The starting design is a 94-residue minibinder that rests its first and fourth helices against the ubiquinone/menaquinone biosynthesis C-methyltransferase UbiE, across a helix, a short strand and the neighboring loops. All structures and binding outcomes here are computed, and none has been measured.

Target sequence: MEDMSYWKEVWERKGRSNTKCLEELDGYEDTTANVKEIARQITIELDIKETDKILEVACGAGGLAQYIKCGEYVGVDYSSTLVKKHIKLLNNSVLHGEANDLIFKDKTFDKVFCFGAFHYFPNQEYAKQAIAELKRIAKDAIFIGDLPVTSHREEHLLYDKKDFQDWNITDGYYNPCRFNVSLKLR

Starting binder sequence: SGLTLEQEFDVLFELINKIKELLKEFRKARGEKAKEAVRKKIRGRAQEFEDALKDFGFLTPELKELIAELKKAKEPEEAFLELHFKYIRMRDGQ

The predicted pose of the binder on its target:
């Protein structure tokens, strides 16, 4: 609860900034991340087709979304100010919501991804609920990226690769302390 | 209305989010009696959203039709998503 309030306020503050730079709004400005390349890698990992219906969980202002080609894009983020920015700047179909309690019916989306957000979750129970929601709503595949094994930030929720034994595990795209996981459901 | 365009969109954002929260309640409702109680709440909030669209000058025939579909839907998720996404496209035209 307290940890959720902290990160939620951080991201609400980001959404209130005057910048139109999507990468800055999504917190990439002080990293070595190449957001376009990350989007390309996610597209490859999930085999995203131009006919696919895609959900991005924790989509922010759309830093990754601007580079994803698909049939139908839907985004969800818990920051109302980032959601408003995403809609204003990209005009994507974006909902305000939390990852652990999504309004979508089972098997609504061909592929679902979430990148760079799991370390902001308040606790492991929330993360487990979020994973269960991703599995519920995805038809074909799930990708969760940028999961930290370690971090300089004590407020970051950490993850153990052992908890993802049934998933495909790959190295982080730009940070050696991070990893990605994907799961094919069909 | 006396509101700026941004303030009008903030009001509409809040109203449509209230409907979204009722869809969560609907998904959790058990039995037809409980589901119908939530449908009644959804119809009320959908009317409030329609009234705000009309008052702000954004109510189109397409949005009015989608709001009507939401009000009569037994399973409201799809009707809500169509309304929400059509509303987003209307906002882009502003």
């Amino acid at each position: 609860m307290e940890d959720m309030s902290y990160w939620k306020e951080v991201w609400e503050r980001k959404g209130r900034s005057n910048t139109k730079c999507l990468e800055e709004l999504d917190g990439y400005e002080d990293t070595t991340a190449n957001v376009k390349e990350i989007a390309r890698q996610i597209t490859i990992e999930l085999d995203i087709k131009e006919t696919d219906k895609i959900l991005e969980v924790a989509c922010g202002a759309g830093g990754l979304a601007q580079y994803i080609k698909c049939g139908e894009y839907v985004g969800v983020d818990y920051s109302s100010t980032l959601v408003k920015k995403h809609i204003k700047l990209l005009n994507n179909s974006v909902l305000h919501g939390e990852a652990n309690d999504l309004i979508f019916k089972d098997k609504t989306f061909d592929k679902v991804f979430c990148f760079g957000a799991f370390h902001y979750f308040p606790n492991q129970e929330y993360a487990k609920q979020a994973i269960a929601e991703l599995k519920r709503i995805a038809k074909d595949a799930i990708f969760i990226g940028d999961l930290p094994v370690t971090s300089h930030r004590e407020e970051h929720l950490l993850y153990d690769k052992k908890d993802f034994q049934d998933w495909n595990i790959t190295d982080g795209y730009y940070n050696p302390c991070r990893f990605n996981v994907s799961l094919k459901l069909r | 209305s006396g509101l700026t365009l941004e303030q009008e969109f903030d009001v509409l954002f809040e109203l449509i989010n209230k409907i979204k929260e009722l869809l969560k309640e609907f998904r959790k409702a058990r039995g037809e009696k409980a589901k119908e109680a939530v449908r009644k709440k959804i119809r009320g909030r959908a009317q409030e959203f329609e009234d705000a669209l009309k008052d702000f000058g954004f109510l189109t025939p397409e949005l009015k039709e989608l709001i009507a579909e939401l009000k009569k839907a037994k399973e409201p998720e799809e009707a809500f998503l169509e309304l929400h996404f059509k509303y987003i496209r209307m906002r882009d035209g502003q």

On binder helix 1, D10 forms a salt bridge with target K84, and F13 lies against target S80, V83 and K84. Binder K20 hydrogen-bonds to the backbone of target H96, while binder K24, R27 and K28 gather around target D101. On helix 4, binder E77, F80, L81 and H84 cover target L95, I103, F104 and K105. Farther along, binder F85, I88, R91 and D92 meet target I87, N91 and S93.

Each candidate is made from, and compared with, the best design so far, called the template.

Binder E77 lies against target F104 and K105 and hydrogen-bonds to the K105 backbone, while binder E78 only grazes that lysine. Is it correct to say that a candidate with E77Q and E78D outperforms the starting design? Yes, it is predicted to bind better, and it becomes the template. Q77 keeps only faint contact with target I103 and K105, but D78 forms a salt bridge with K105. The shorter acid may place its charge better, though the two mutations are not tested separately.

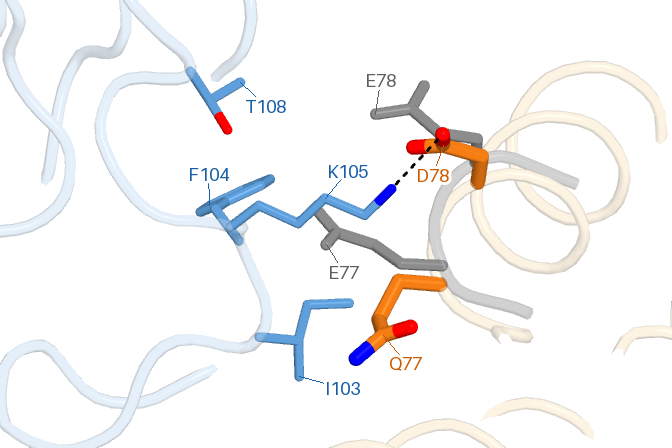
E77Q and E78D near target I103, F104, K105 and T108, with old side chains in gray, new ones in orange and target residues in blue. Throughout, dashed lines are the polar contacts of just the one model drawn; a bond that most other predictions lack is treated as absent in the text.

Binder L81, on helix 4, rests against target F104. Does L81F improve binding? No, the predicted effect is roughly neutral, and the template stays. The ring reaches target L95 and I103 as well as F104, and binder Q77 gains a hydrogen bond to the I103 backbone. However, binder L23 and F80 lose their packing against I103, as does binder R27 against target R136, so gains and losses may cancel.

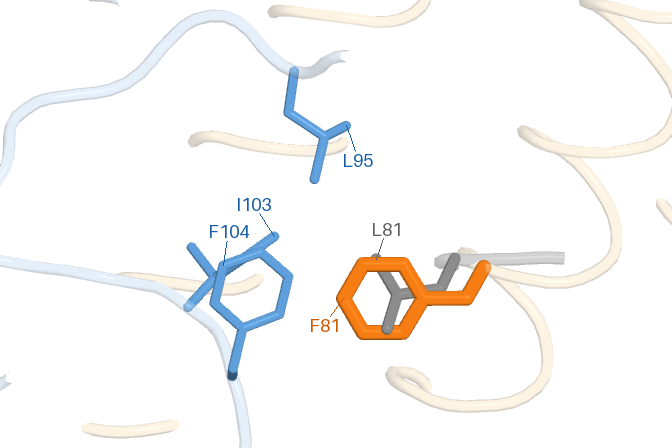
L81F with target L95, I103 and F104.

On helix 1, binder L23 touches target I103. Is L23F harmful or helpful to the complex? Neither: modelled binding is about the same, so leucine is retained. F23 meets the same isoleucine, and binder Q77 gains a hydrogen bond to its backbone. The larger hydrophobic side chain seems to do much the same job as the smaller one.

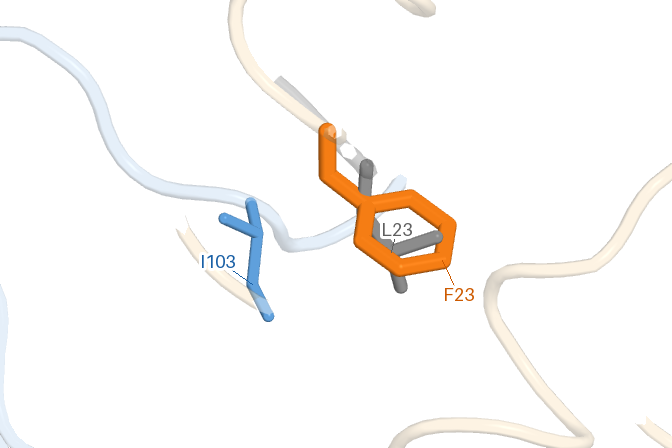
L23F beside target I103.

Could L81E, which replaces the binder leucine lying against target F104, weaken the interaction? Yes, it is predicted to weaken it greatly, and the mutation is dropped. The candidate cannot be placed reliably on the target, so its contacts are unknown. A likely cause is the cost of pulling a carboxylate out of water and into a hydrophobic patch that accepts both leucine and phenylalanine.

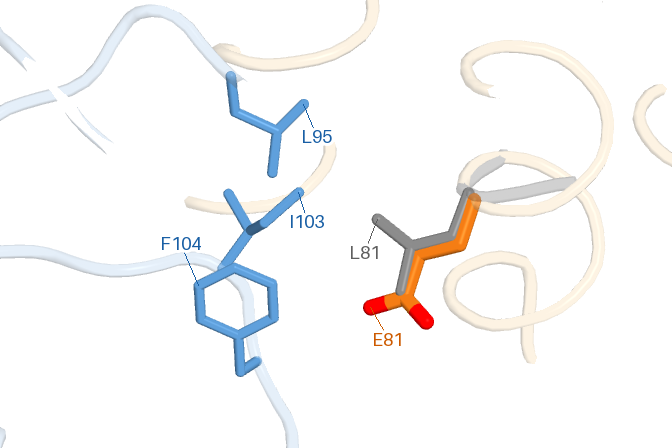
L81E laid onto the earlier design's pose, with target L95, I103 and F104.

In the template, binder F13 touches target S80, K84 and H96. Binder R27 forms salt bridges with target D101 and E133, hydrogen-bonds to the backbone of target L102, and lies against target R136 despite their like charges. Is binding enhanced by F13L together with R27W? No, predicted binding is sharply diminished, and neither mutation is kept. No dependable pose emerges. Leucine offers less surface than phenylalanine, and tryptophan cannot make arginine's salt bridges, so either change or both could be responsible.

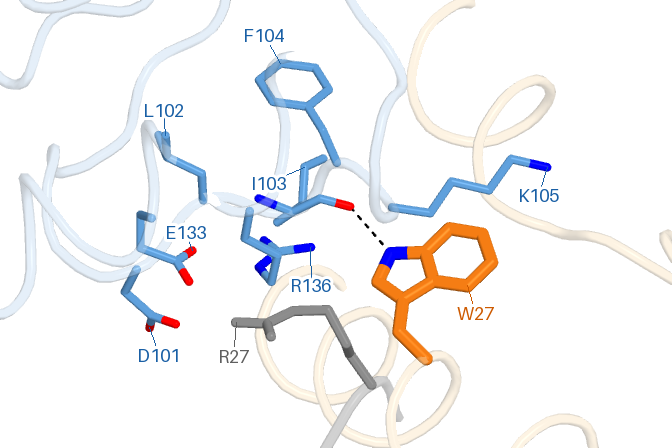
R27W among target D101, L102, I103, F104, K105, E133 and R136.

R27E reverses the charge of that same binder arginine, the partner of target D101, L102 and E133. Is it fair to say that this candidate outperforms the template? No, it is predicted to underperform, and arginine stays. E27 makes no lasting contact, and binder L23 loses target I103, although binder Q77 gains a hydrogen bond to the I103 backbone. The target's two acids probably repel glutamate more than its R136 attracts it.

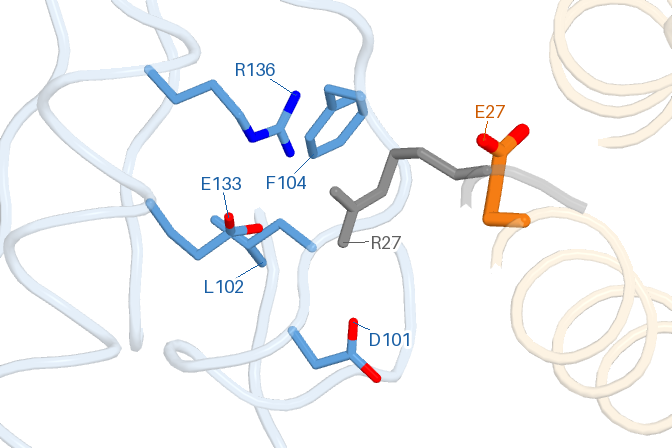
R27E with target D101, L102, F104, E133 and R136.

Binder L15 sits on helix 1 and has no consistent contact with the target. Does L15I improve binding? Yes, the computed improvement is large, and this candidate becomes the template. I15 also stays off the target, but on helix 4, binder H84 now touches target S93 and hydrogen-bonds to it. Moving the side chain's branch point may adjust how the binder's helices fit together, an indirect effect that the contacts suggest without proving.

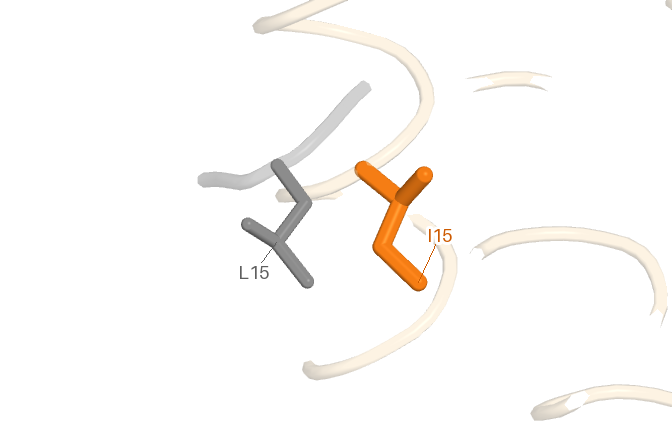
L15I, with no target residue close enough to be drawn.

Binder L66, on helix 3, likewise lies outside the interface. Is L66A harmful or helpful to the complex? It is helpful by prediction, and the alanine is carried forward. A66 makes no steady contact with the target either, and no contacts are gained or lost elsewhere, so the interface does not explain this result.

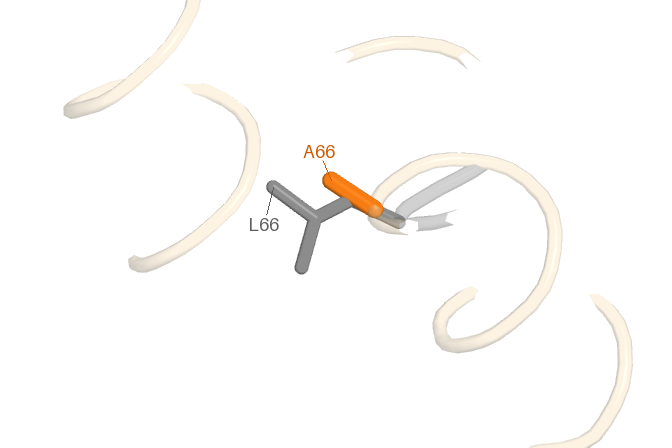
L66A, with no target residue near enough to appear.

Binder L23 rests on target I103, and binder D78 pairs with target K105. Could L23V and D78I together weaken the interaction? Yes, they are expected to weaken it severely, and the template is unchanged. V23 still reaches I103, but I78 loses hold of the target and the pose shifts. Binder K20, H84 and F85 gain contacts with target H96, V94 and N91, respectively, while binder D10 loses its salt bridge and F13 leaves target V83 and K84. Removing the charge pair with K105 is a plausible cause, but the smaller valine may contribute.

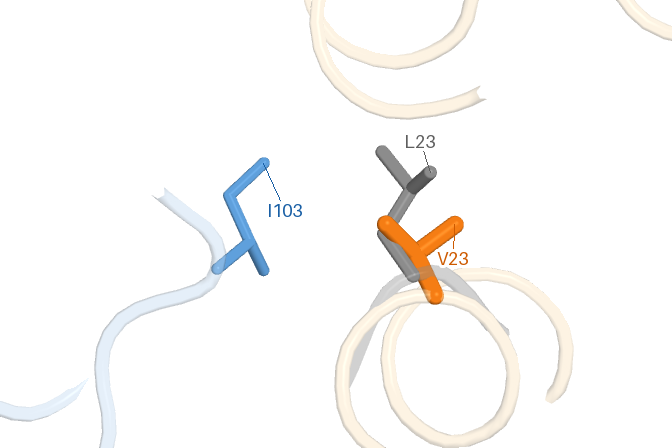
L23V next to target I103.

Near the end of helix 4, binder D92 touches target N91 and hydrogen-bonds to it. Is binding enhanced by D92N? No, it is essentially unaltered in the prediction, and aspartate remains. N92 preserves both the packing and the hydrogen bond, which suggests that the target's neutral amide has no need of a charged partner.

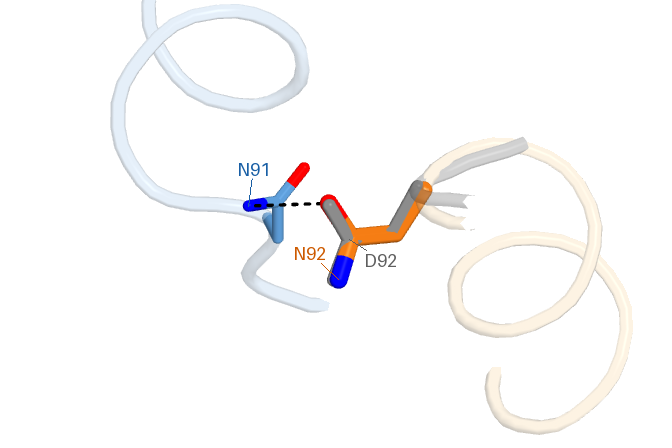
D92N with target N91.

Binder H84 hydrogen-bonds to target S93 and lies against both S93 and L95. Is it correct to say that H84F outperforms the template? No, its modelled binding is worse, so histidine is kept. F84 spreads over target S93, V94 and L95 but cannot make the hydrogen bond, and binder F13 loses contact with target S80. A ring with polar nitrogens appears to suit this spot beside a serine better than a purely hydrocarbon one.

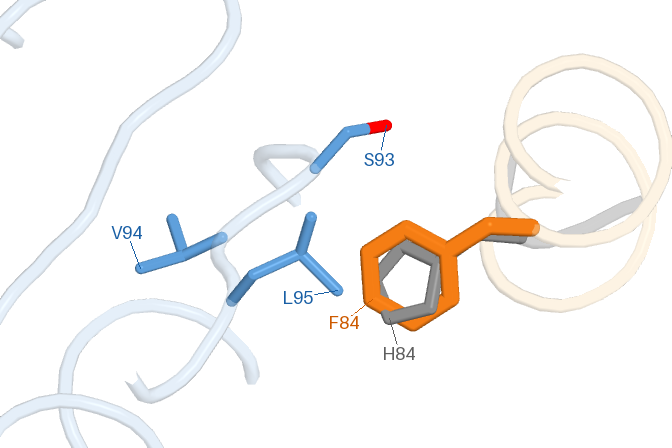
H84F against target S93, V94 and L95.

Binder R91, on helix 4, leans on target I87. Does R91Y improve binding? No, it makes predicted binding much worse and is set aside. Y91 meets target K84 instead, in a shifted pose. Binder K20 gains a hydrogen bond to target H96, and binder R27 and E75 pick up target K105. Meanwhile, binder D10 loses its salt bridge to K84, and binder F13 leaves target S80 and V83. The rigid ring may fit poorly where arginine's flexible chain lies, unsettling the contacts along the target helix.

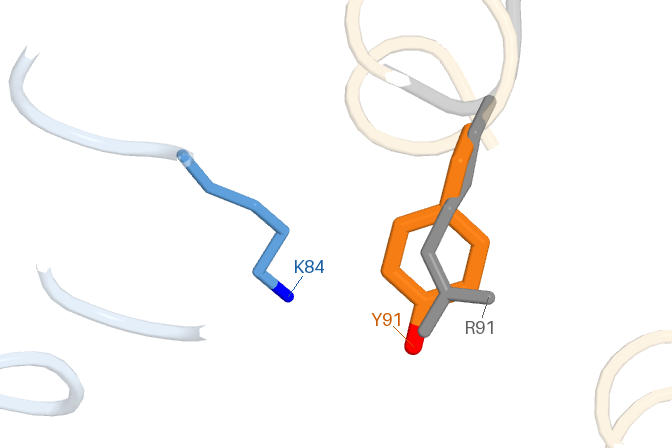
R91Y near target K84, with the old binder laid onto the new pose.

Binder K20, on helix 1, lies against target H96 and hydrogen-bonds to its backbone. Is K20V harmful or helpful to the complex? It is predicted to be helpful, and it joins the template. V20 only brushes target L95, H96 and I103, and binder K24 loses its salt bridge to target D101 and its contact with I103. The contacts alone therefore do not explain the gain. One possibility is that a small nonpolar residue costs less to shield from water beside this hydrophobic patch than a lysine does.

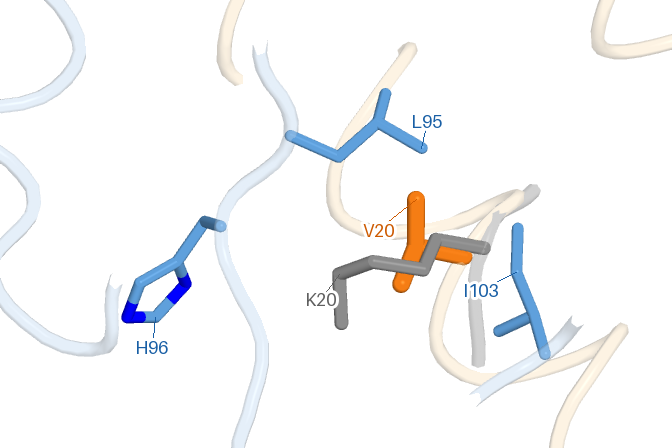
K20V with target L95, H96 and I103.

Binder E75 sits in a loop, just within reach of target K105. Could E75D weaken the interaction? That is unlikely, as computed binding stays similar, and the template keeps glutamate. D75 has the same charge and the same glancing contact, so side-chain length seems to matter little here.

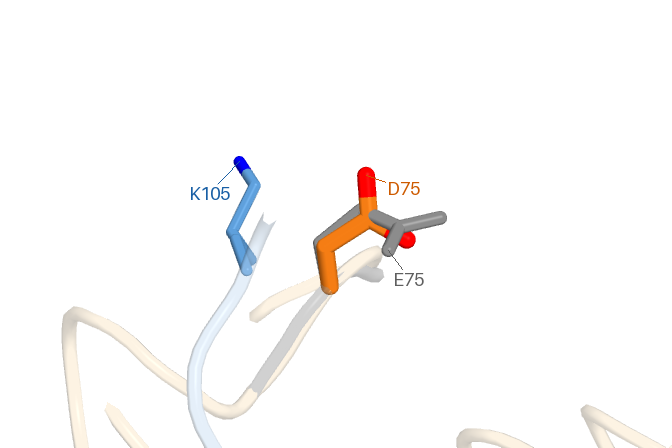
E75D near target K105.

Is binding enhanced by D92T, which replaces the binder aspartate that touches and hydrogen-bonds to target N91? No, predicted binding is essentially unchanged, and the mutation is not adopted. Threonine maintains both interactions. With aspartate, asparagine and threonine all performing alike, a small hydrogen-bonding side chain appears sufficient.

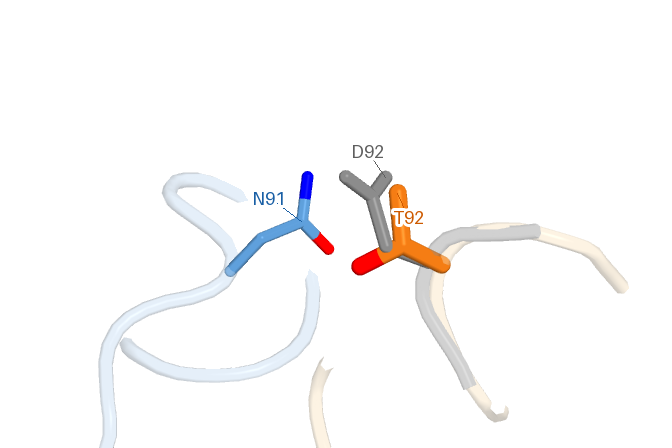
D92T beside target N91.

Binder F80, on helix 4, covers target L95 and I103. Is it fair to say that F80R outperforms the template? No, it is predicted to underperform by a wide margin, and phenylalanine stays. The candidate has no reliable bound arrangement from which to read contacts. As with L81E next door, the likely problem is a charge placed against nonpolar target side chains, this time a positive one.

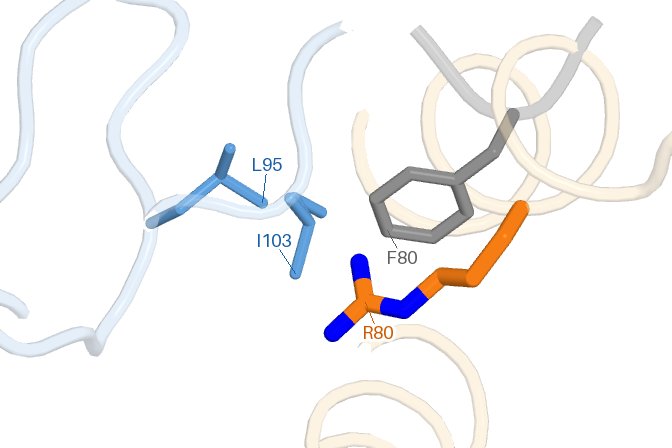
F80R with target L95 and I103.

Binder V20 makes only light contact with target L95, H96 and I103. Does V20I improve binding? No, the modelled effect is roughly neutral, and valine is retained. The extra carbon lets I20 settle against target L95, without an evident benefit. This fits the idea that replacing the lysine matters more at this position than adding packing.

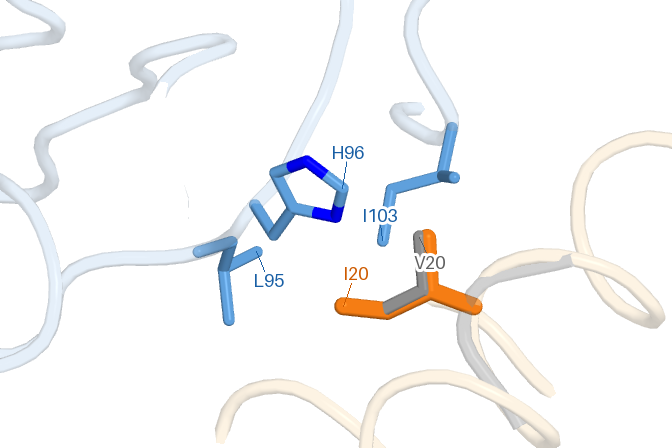
V20I near target L95, H96 and I103.

The best design overall carries L15I, K20V, L66A, E77Q and E78D, and is predicted to bind far better than the starting design, with a confidently modelled interface.

Final binder sequence: SGLTLEQEFDVLFEIINKIVELLKEFRKARGEKAKEAVRKKIRGRAQEFEDALKDFGFLTPELKEAIAELKKAKEPQDAFLELHFKYIRMRDGQ

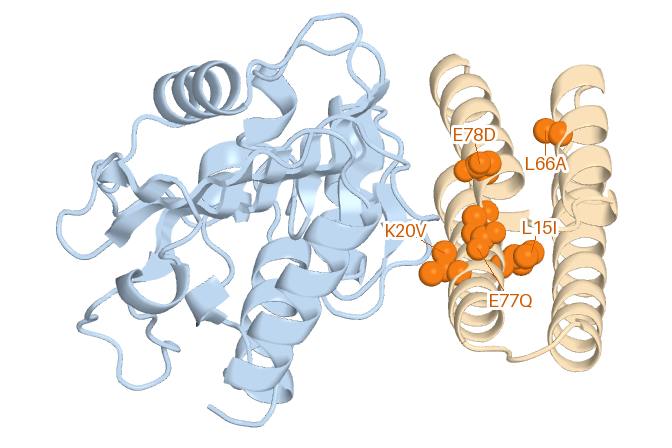
The whole final complex, with the target in pale blue, the binder in pale orange and the side chains that differ from the start as orange spheres.

Against this target, the predictions favor a hydrophobic center flanked by matched polar groups. Binder L23, F80 and L81 cover the patch formed by target L95, I103 and F104. Leucine and phenylalanine serve about equally at binder positions 23 and 81, and valine or isoleucine is preferred to lysine at nearby position 20.

On one flank, the predictions favor arginine at binder position 27 to engage target D101, E133 and the L102 backbone, supported by binder K28. They also favor binder Q77 and D78 as a pair, with the acid facing target K105. On the other flank, binder H84 supplies a hydrogen-bonding ring for target S93, binder I88 and R91 rest on target I87, and binder position 92 accepts several small polar residues opposite target N91. Binder D10 and F13 hold the target helix around K84, though neither is tested alone. Positions outside the interface deserve attention too, since binder I15 and A66 each improve predicted binding without steady contact.

The changes to avoid, by these predictions, are a charge in the hydrophobic center at binder position 80 or 81, an acid at 27, a nonpolar ring at 84 and tyrosine at 91, along with the pairs F13L with R27W and L23V with D78I.